Target, the protein-export protein SecB from Idiomarina loihiensis: MAEEQQANGAAAENQQQQVQFAIQRIYAKDISFETPSSPAIFRKEWKPDLKLDLNVKHEKIEDGVYEVVLTLTATNKVEDDVAFLCEVHQAGIFTIGEEVQDGQLAHMLGSFCPNILFPYARECVSNLVNRATFPQLNLAPVNFDAIFQRHMQQQAEQAQGQQTADA

Starting design, a minibinder of 74 residues: HYNDLGIPFSDSQLRRFEALVRFFEENGMEEIKKDFEMFMKIGANGFPFPADQDRFLDLALDHYLEMYGVKVPQ

Modelled complex:
Amino acid sequence: MAEEQQANGAAAENQQQQVQFAIQRIYAKDISFETPSSPAIFRKEWKPDLKLDLNVKHEKIEDGVYEVVLTLTATNKVEDDVAFLCEVHQAGIFTIGEEVQDGQLAHMLGSFCPNILFPYARECVSNLVNRATFPQLNLAPVNFDAIFQRHMQQQAEQAQGQQTADA
Amino acid sequence: HYNDLGIPFSDSQLRRFEALVRFFEENGMEEIKKDFEMFMKIGANGFPFPADQDRFLDLALDHYLEMYGVKVPQ
């Protein structure tokens, strides 16, 4: 009977559906903000040149539990004067089921989790900029999946170089 | 309310979500729409407490609206 074979397939599907993902806590680890050219900068015509730098790190706290840290650094200049400098270390504690394979785990830690953290970091930067009475920032879109794929390509090239050196 | 993804949106959140989905559909951005919907579903369901889920939904929706310059109808 084909139905008995489906019961075994259903058990396999249940095993795959046991992957767990939870966001235990989102918090700022470090916030720095300064306006080194105030008050003189307020007399200048607002023609901002925004530079945004991003860095992602993760650390295994225990089996299946990770801290992911997104560092967002925003530097805004007007005619070579720094209007503001802002750096936010936005962190989250994520539970990712131990059944998750290393490739998928790396993608979650390097792309998906940072994508979750970015709206929080963005809101933090926006609040600080507003408190300094500067016009609202419009941050450029960030493609964490592209950043992750580039990182995975670099790791594969490093692994091939090591194998060649050993030969 | 829009419940295809099983996300318990408030009325305001649903309006923002539908505006984004409509924008993606109207501009032929089907891969971005799919990634957005999956992101919202997995992210929202990752929070064990409704208040944290609600804050995530607000921040994520507002982030996408600003990223794509989408206006929300009343």
């Amino acid at each position: 009977m084909a139905e008995e074979q489906q019961a075994n397939g259903a058990a396999a599907e249940n095993q795959q559906q046991q992957v767990q993902f939870a966001i235990q806590r989102i918090y700022a680890k470090d916030i720095s903000f300064e306006t080194p050219s105030s008050p003189a900068i307020f007399r200048k015509e607002w023609k901002p040149d925004l530079k945004l730098d991003l860095n992602v790190k993760h650390e295994k706290i225990e089996d299946g539990v990770y801290e992911v840290v997104l560092t967002l650094t925003a530097t805004n200049k007007v005619e070579d004067d720094v209007a503001f400098l802002c750096e936010v270390h936005q962190a989250g504690i994520f539970t990712i089921g131990e059944e998750v394979q290393d490739g998928q785990l790396a993608h979650m830690l390097g792309s998906f989790c940072p994508n979750i953290l970015f709206p929080y970091a963005r809101e933090c930067v926006s609040n600080l900029v507003n408190r300094a009475t500067f016009p609202q920032l419009n941050l450029a879109p960030v493609n964490f999946d592209a950043i992750f794929q580039r990182h995975m390509q670099q790791q594969a090239e490093q692994a091939q170089g090591q194998q060649t050196a050993d030969a | 309310h829009y419940n295809d993804l099983g996300i318990p949106f408030s009325d305001s959140q649903l309006r923002r979500f539908e505006a984004l989905v409509r924008f993606f559909e109207e501009n032929g951005m089907e891969e971005i729409k799919k990634d957005f919907e999956m992101f919202m579903k997995i992210g929202a369901n990752g929070f064990p407490f409704p208040a944290d889920q609600d804050r995530f939904l607000d921040l994520a929706l507002d982030h996408y609206l600003e990223m794509y310059g989408v206006k929300v109808p009343q």

The site on SecB combines strand residues F21, I23 and I26, a helical surface from F112 to E123, and a loop carrying P141. From the binder's second helix, F39 and I42 cover the area around target F112, while G46 and the loop residue F47 meet the strand. The binder's third helix lies along target I116, F118, P119, Y120, R122 and E123. All structures and changes in binding described here are computed, not measured.

Each mutant is built on, and compared with, the best design so far, called the parent sequence. Substitutions are always in the binder.

## Mutant 1: D52→L/M67→F

Both positions lie in the third helix, where D52 grazes target Y120 and M67 rests against target P141. Predicted binding is greatly reduced. Neither new side chain keeps a steady contact, the binder shifts, and F39 and I42 lose part of their packing. A rigid ring may fit beside P141 less easily than flexible methionine, though D52→L could also be responsible.

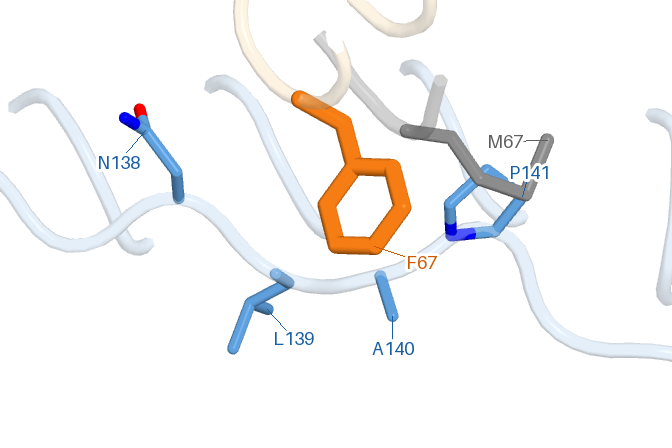
M67→F near target L139, A140 and P141, with the old side chain in gray, the new one in orange and target residues in blue. These views use one predicted model apiece and draw its polar contacts as dashes; some don't hold up in repeat predictions, and the text doesn't count them.

## Mutant 2: F47→Y/A60→Y

Loop residue F47 lies against target I23 and I26, and A60 in the third helix brushes target P119. The pair is expected to hurt badly. The binder can no longer be placed with confidence, so its new contacts are unknown. A hydroxyl may be unwelcome between the isoleucines, or tyrosine may be too large for position 60.

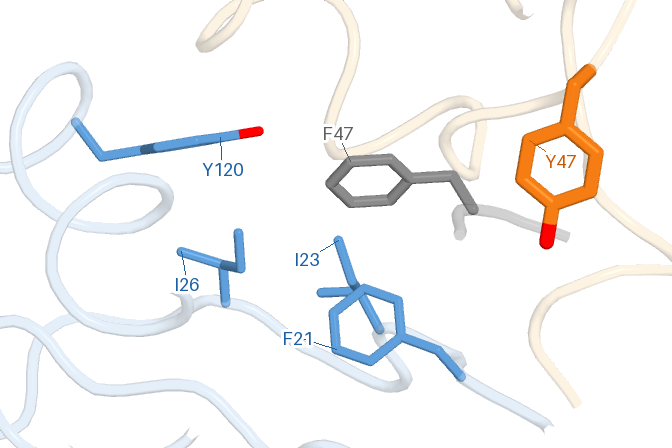
F47→Y laid onto the parent's pose, with target F21, I23, I26 and Y120.

## Mutant 3: F47→Y/E66→Y

Tyrosine again replaces the ring touching target I23 and I26, and also replaces E66, the third-helix residue that forms a salt bridge with target R122. Predicted affinity is far lower, and no reliable pose emerges. F47→Y is the suspect shared with mutant 2, but removing the charge opposite R122 is also a plausible cause.

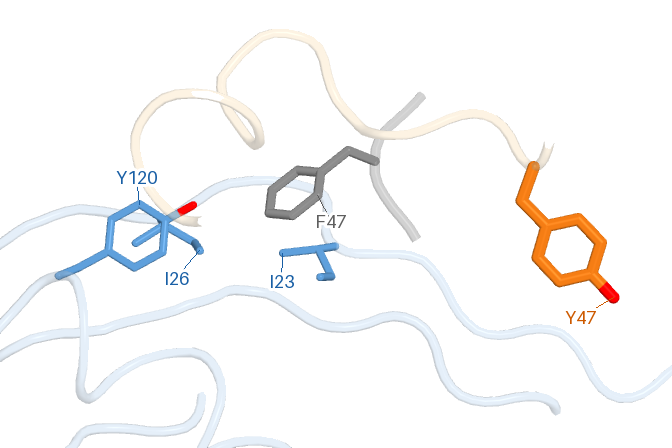
F47→Y superimposed on the parent's pose beside target I23, I26 and Y120.

## Mutant 4: L59→W/A60→V

In the third helix, L59 sits against target Y120 and E123, while A60 only just reaches target P119. These substitutions are predicted to destabilize the complex severely, leaving the binder's position uncertain. Both add bulk, which may hold the binder's helix away from the target's.

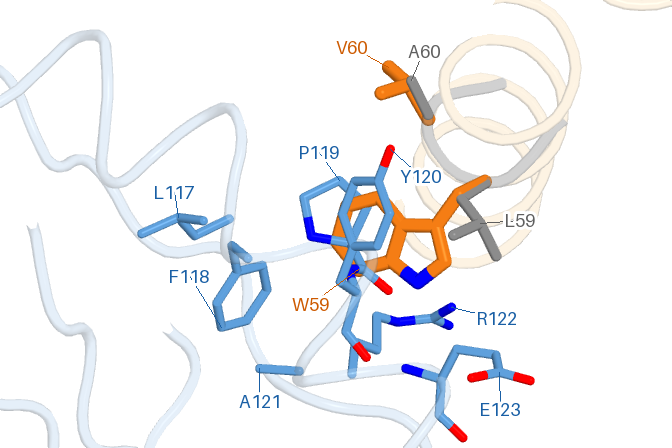
L59→W/A60→V laid onto the parent's pose, facing target P119, Y120 and E123.

## Mutant 5: I32→T/H63→N

I32 in the second helix has no steady target contact, whereas H63 in the third touches target F118, P119 and R122. Predicted binding is sharply reduced. The binder adopts a different pose, with hydrogen bonds from T32 to target H107 and from N63 to target N115. New hydrogen bonds may not compensate for leaving the original arrangement, and either substitution could have prompted the move.

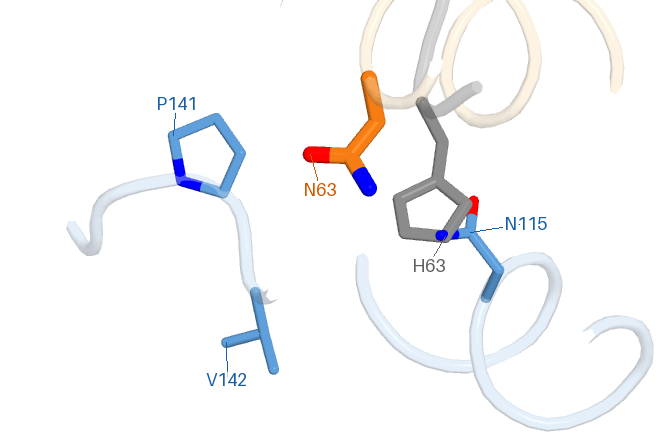
H63→N with the old binder laid onto the new pose, near target N115, P141 and V142.

## Mutant 6: G46→W

G46, in the second helix, forms a hydrogen bond from its backbone to that of target I23. With tryptophan here, predicted affinity is much lower, and the complex has no trustworthy arrangement. Backbones this close together probably leave too little room for an indole ring.

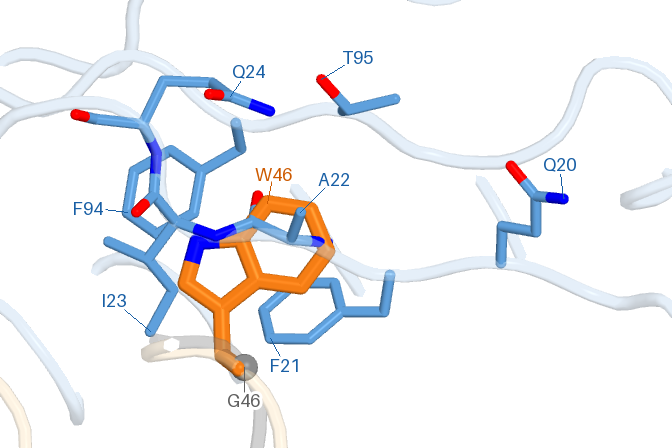
G46→W overlaid on the parent's pose, with target F21, A22, I23 and F94.

## Mutant 7: F47→V/E66→F

F47 covers target I23 and I26, and E66 pairs with target R122. This mutant is expected to hurt binding greatly, and its placement is unresolved. Valine may be too short to cover the isoleucines, and phenylalanine cannot form a salt bridge. The two effects cannot be separated.

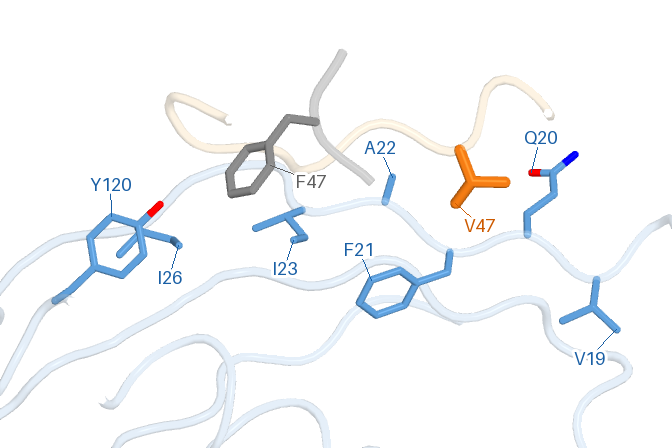
F47→V laid onto the parent's pose among target F21, I23, I26 and Y120.

## Mutant 8: G46→A

Alanine adds a methyl group to the glycine whose backbone bonds to target I23. Predicted binding is improved, and this mutant becomes the parent sequence. A46 keeps the hydrogen bond and also nestles against target F21, A22 and I23. The methyl probably fills a space too small for tryptophan, and alanine's preference for helices may contribute.

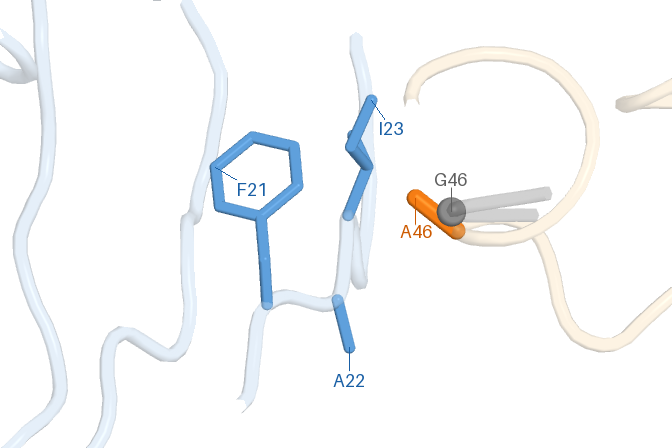
G46→A beside target F21, A22 and I23.

## Mutant 9: F56→M/H63→E

In the third helix, F56 contacts target I116, while H63 touches target F118 and P119 and now hydrogen-bonds to R122. The changes are predicted to destabilize the complex strongly, and no dependable pose remains. Although glutamate could in principle pair with arginine, its charge may be costly beside nonpolar F118 and P119. Losing the F56 ring could matter as much.

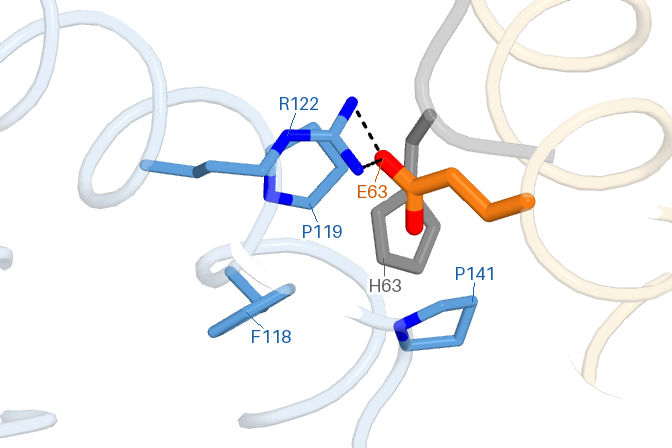
H63→E with target F118, P119, R122 and P141.

## Mutant 10: D4→T

D4 lies in a loop near the binder's N terminus and makes no lasting contact with SecB. Predicted binding is essentially unchanged, and the substitution is not kept. T4 also finds no steady partner, as might be expected of a position outside the interface.

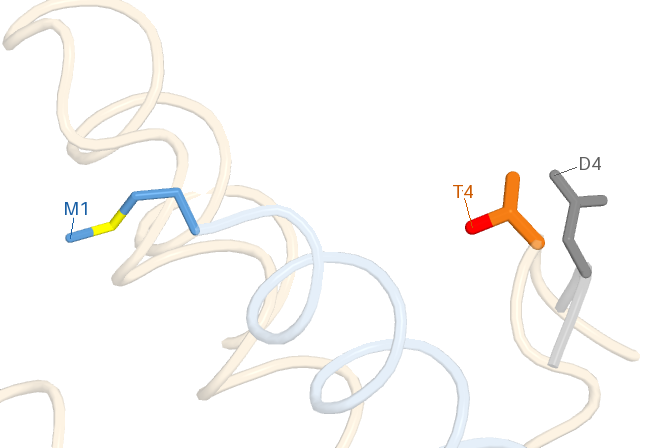
D4→T with target M1.

## Mutant 11: D4→Y/H63→N

D4 has no regular partner on the target, while H63 meets target F118, P119 and R122. Predicted affinity is higher, so both substitutions join A46 in the parent sequence. Y4 makes no steady contact, but N63 packs against all three target residues and retains the hydrogen bond to R122.

A compact, neutral amide may suit this partly nonpolar patch, although neither substitution is tested alone. H63→N also appears in mutant 5, which suggests that the loss there depended on I32→T or on the absence of A46.

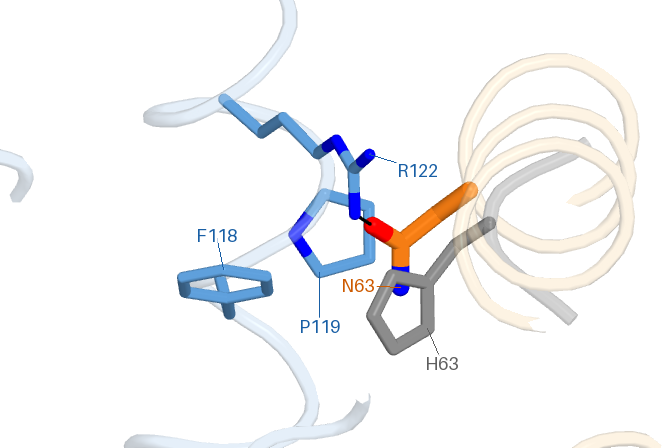
H63→N beside target F118, P119 and R122.

## Mutant 12: F49→D

F49 shares a loop with F47 but has no persistent target contact. Predicted affinity stays about level, and the parent sequence is retained. D49 does not engage SecB either, which probably explains why so large a chemical change is tolerated.

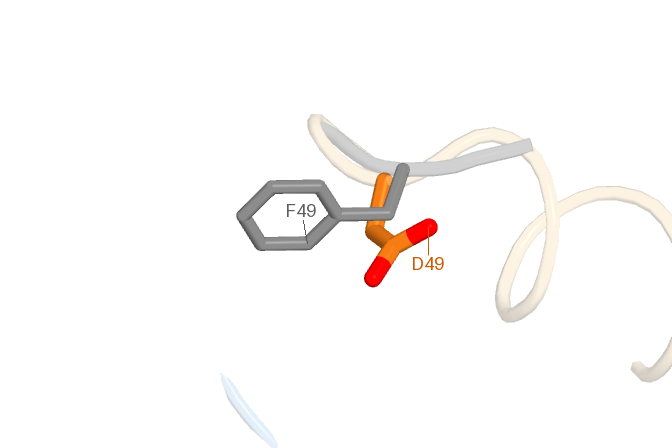
F49→D, with no target residue near enough to be drawn.

## Mutant 13: F39→Y/L59→R

F39 in the second helix presses against target F112, N115 and I116, and L59 against target Y120 and E123. Predicted binding is drastically reduced, with no clear placement for the binder. Both substitutions put polar groups at packing positions. Burying either could be costly, even with E123 available as a partner for arginine.

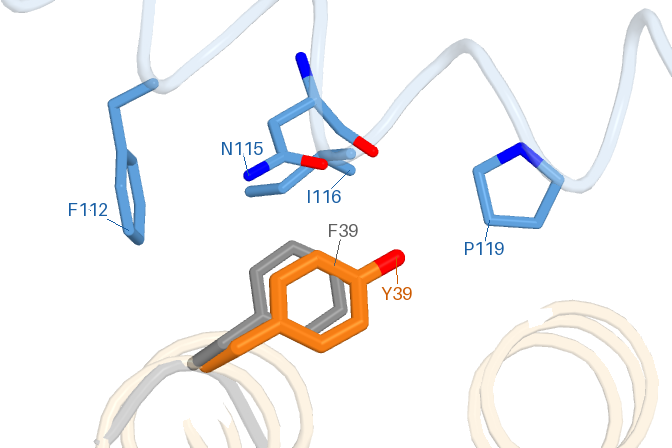
F39→Y laid onto the parent's pose, with target F112, N115, I116 and P119.

## Mutant 14: P48→A

Loop residue P48 makes only glancing contact with target I23. Alanine is expected neither to help nor to hurt appreciably, and is not carried forward. A48 has no steady contact, suggesting that the proline's touch matters little. Elsewhere, binder E66 gains a hydrogen bond to the backbone of target L139, without evident benefit.

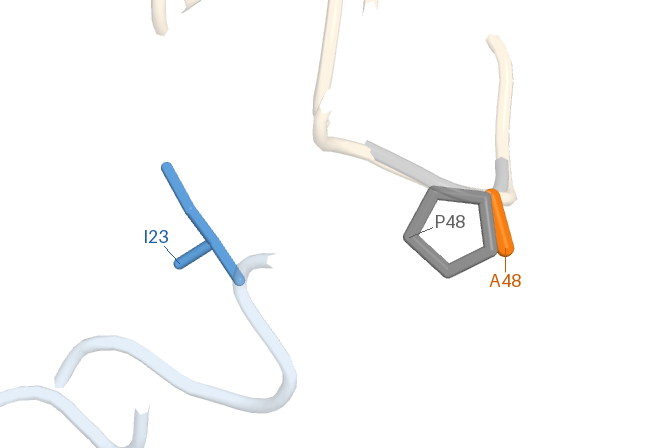
P48→A near target I23.

## Mutant 15: A46→S/L65→M

A46 fits against target F21, A22 and I23, while L65 in the third helix has no stable target contact. Predicted affinity is lower. S46 keeps the backbone hydrogen bond but loses the contact with A22, and M65 stays off the target. Serine's hydroxyl probably suits this nonpolar spot less well than a plain methyl, though an effect of L65→M cannot be excluded.

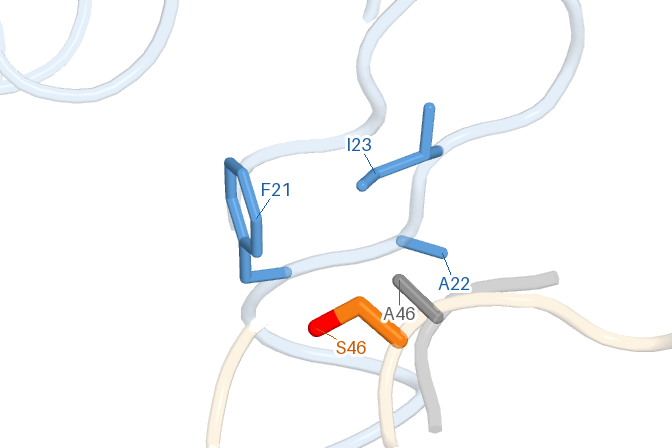
A46→S beside target F21, A22 and I23.

## Mutant 16: R55→V/N63→D

R55 in the third helix leans on target Y120, and N63 contacts target F118, P119 and R122. Together the substitutions are predicted to destabilize the complex greatly. Yet V55 still touches Y120, and D63 keeps its packing and forms a salt bridge with R122. Farther away, binder F39 loses contact with target F112.

These contacts do not fully explain so large a loss. Partly burying a negative charge may be costly, as suspected in mutant 9, or valine may weaken the helix.

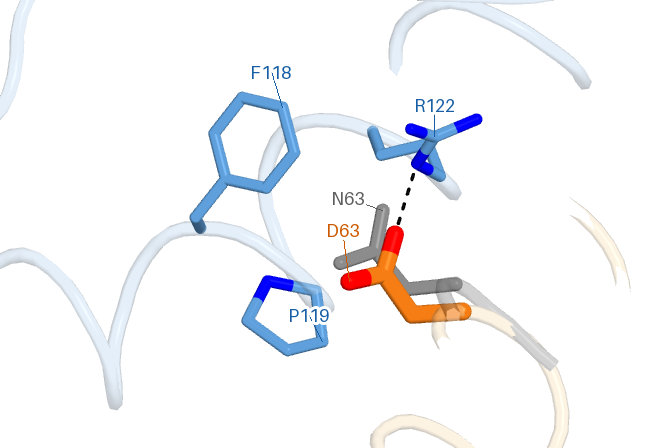
N63→D with target F118, P119 and R122.

## The resulting design

The best design is mutant 11, which carries D4→Y/G46→A/H63→N and has far better predicted binding than the start, with a confidently modelled interface.

Its sequence: HYNYLGIPFSDSQLRRFEALVRFFEENGMEEIKKDFEMFMKIGANAFPFPADQDRFLDLALDNYLEMYGVKVPQ

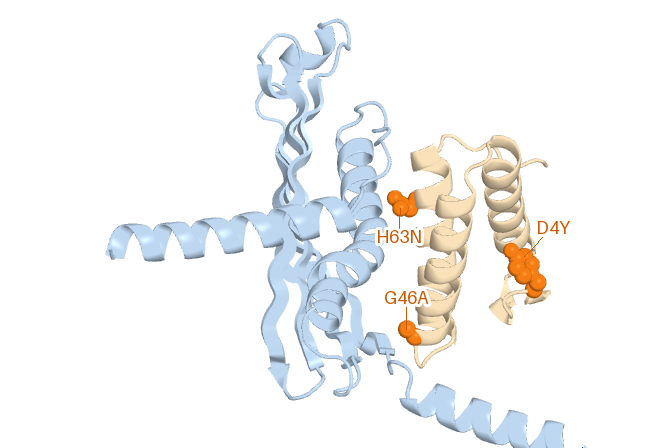
The whole final complex, with SecB in pale blue, the binder in pale orange and the side chains that differ from the start as orange spheres.

## What SecB wants from a binder

The predictions favor a broad hydrophobic face. Binder F39 and I42 cover the region around target F112, F47 covers I23 and I26, F56 and L59 span I116, Y120 and E123, and M67 reaches P141. Binder R55 adds packing against target Y120. These roles rest on modelled contacts and double mutants, and I42 is never varied.

The clearest preference is at binder position 46, where a small nonpolar side chain adds packing while preserving the backbone hydrogen bond to target I23. Near target R122, the favored design has a neutral hydrogen-bonding residue at 63 and an acidic one at 66.

The predictions argue against a very large residue at 46 and, less directly, against extra bulk at 59 and 60, polar groups at 39, 46, 47 and 59, a negative charge at 63, and aromatic residues at 66. Loop positions 4, 48 and 49 tolerate the changes tried. An extra hydrogen bond or salt bridge does not by itself ensure higher predicted affinity, so the favored approach is to keep the existing packing and refine it in small steps.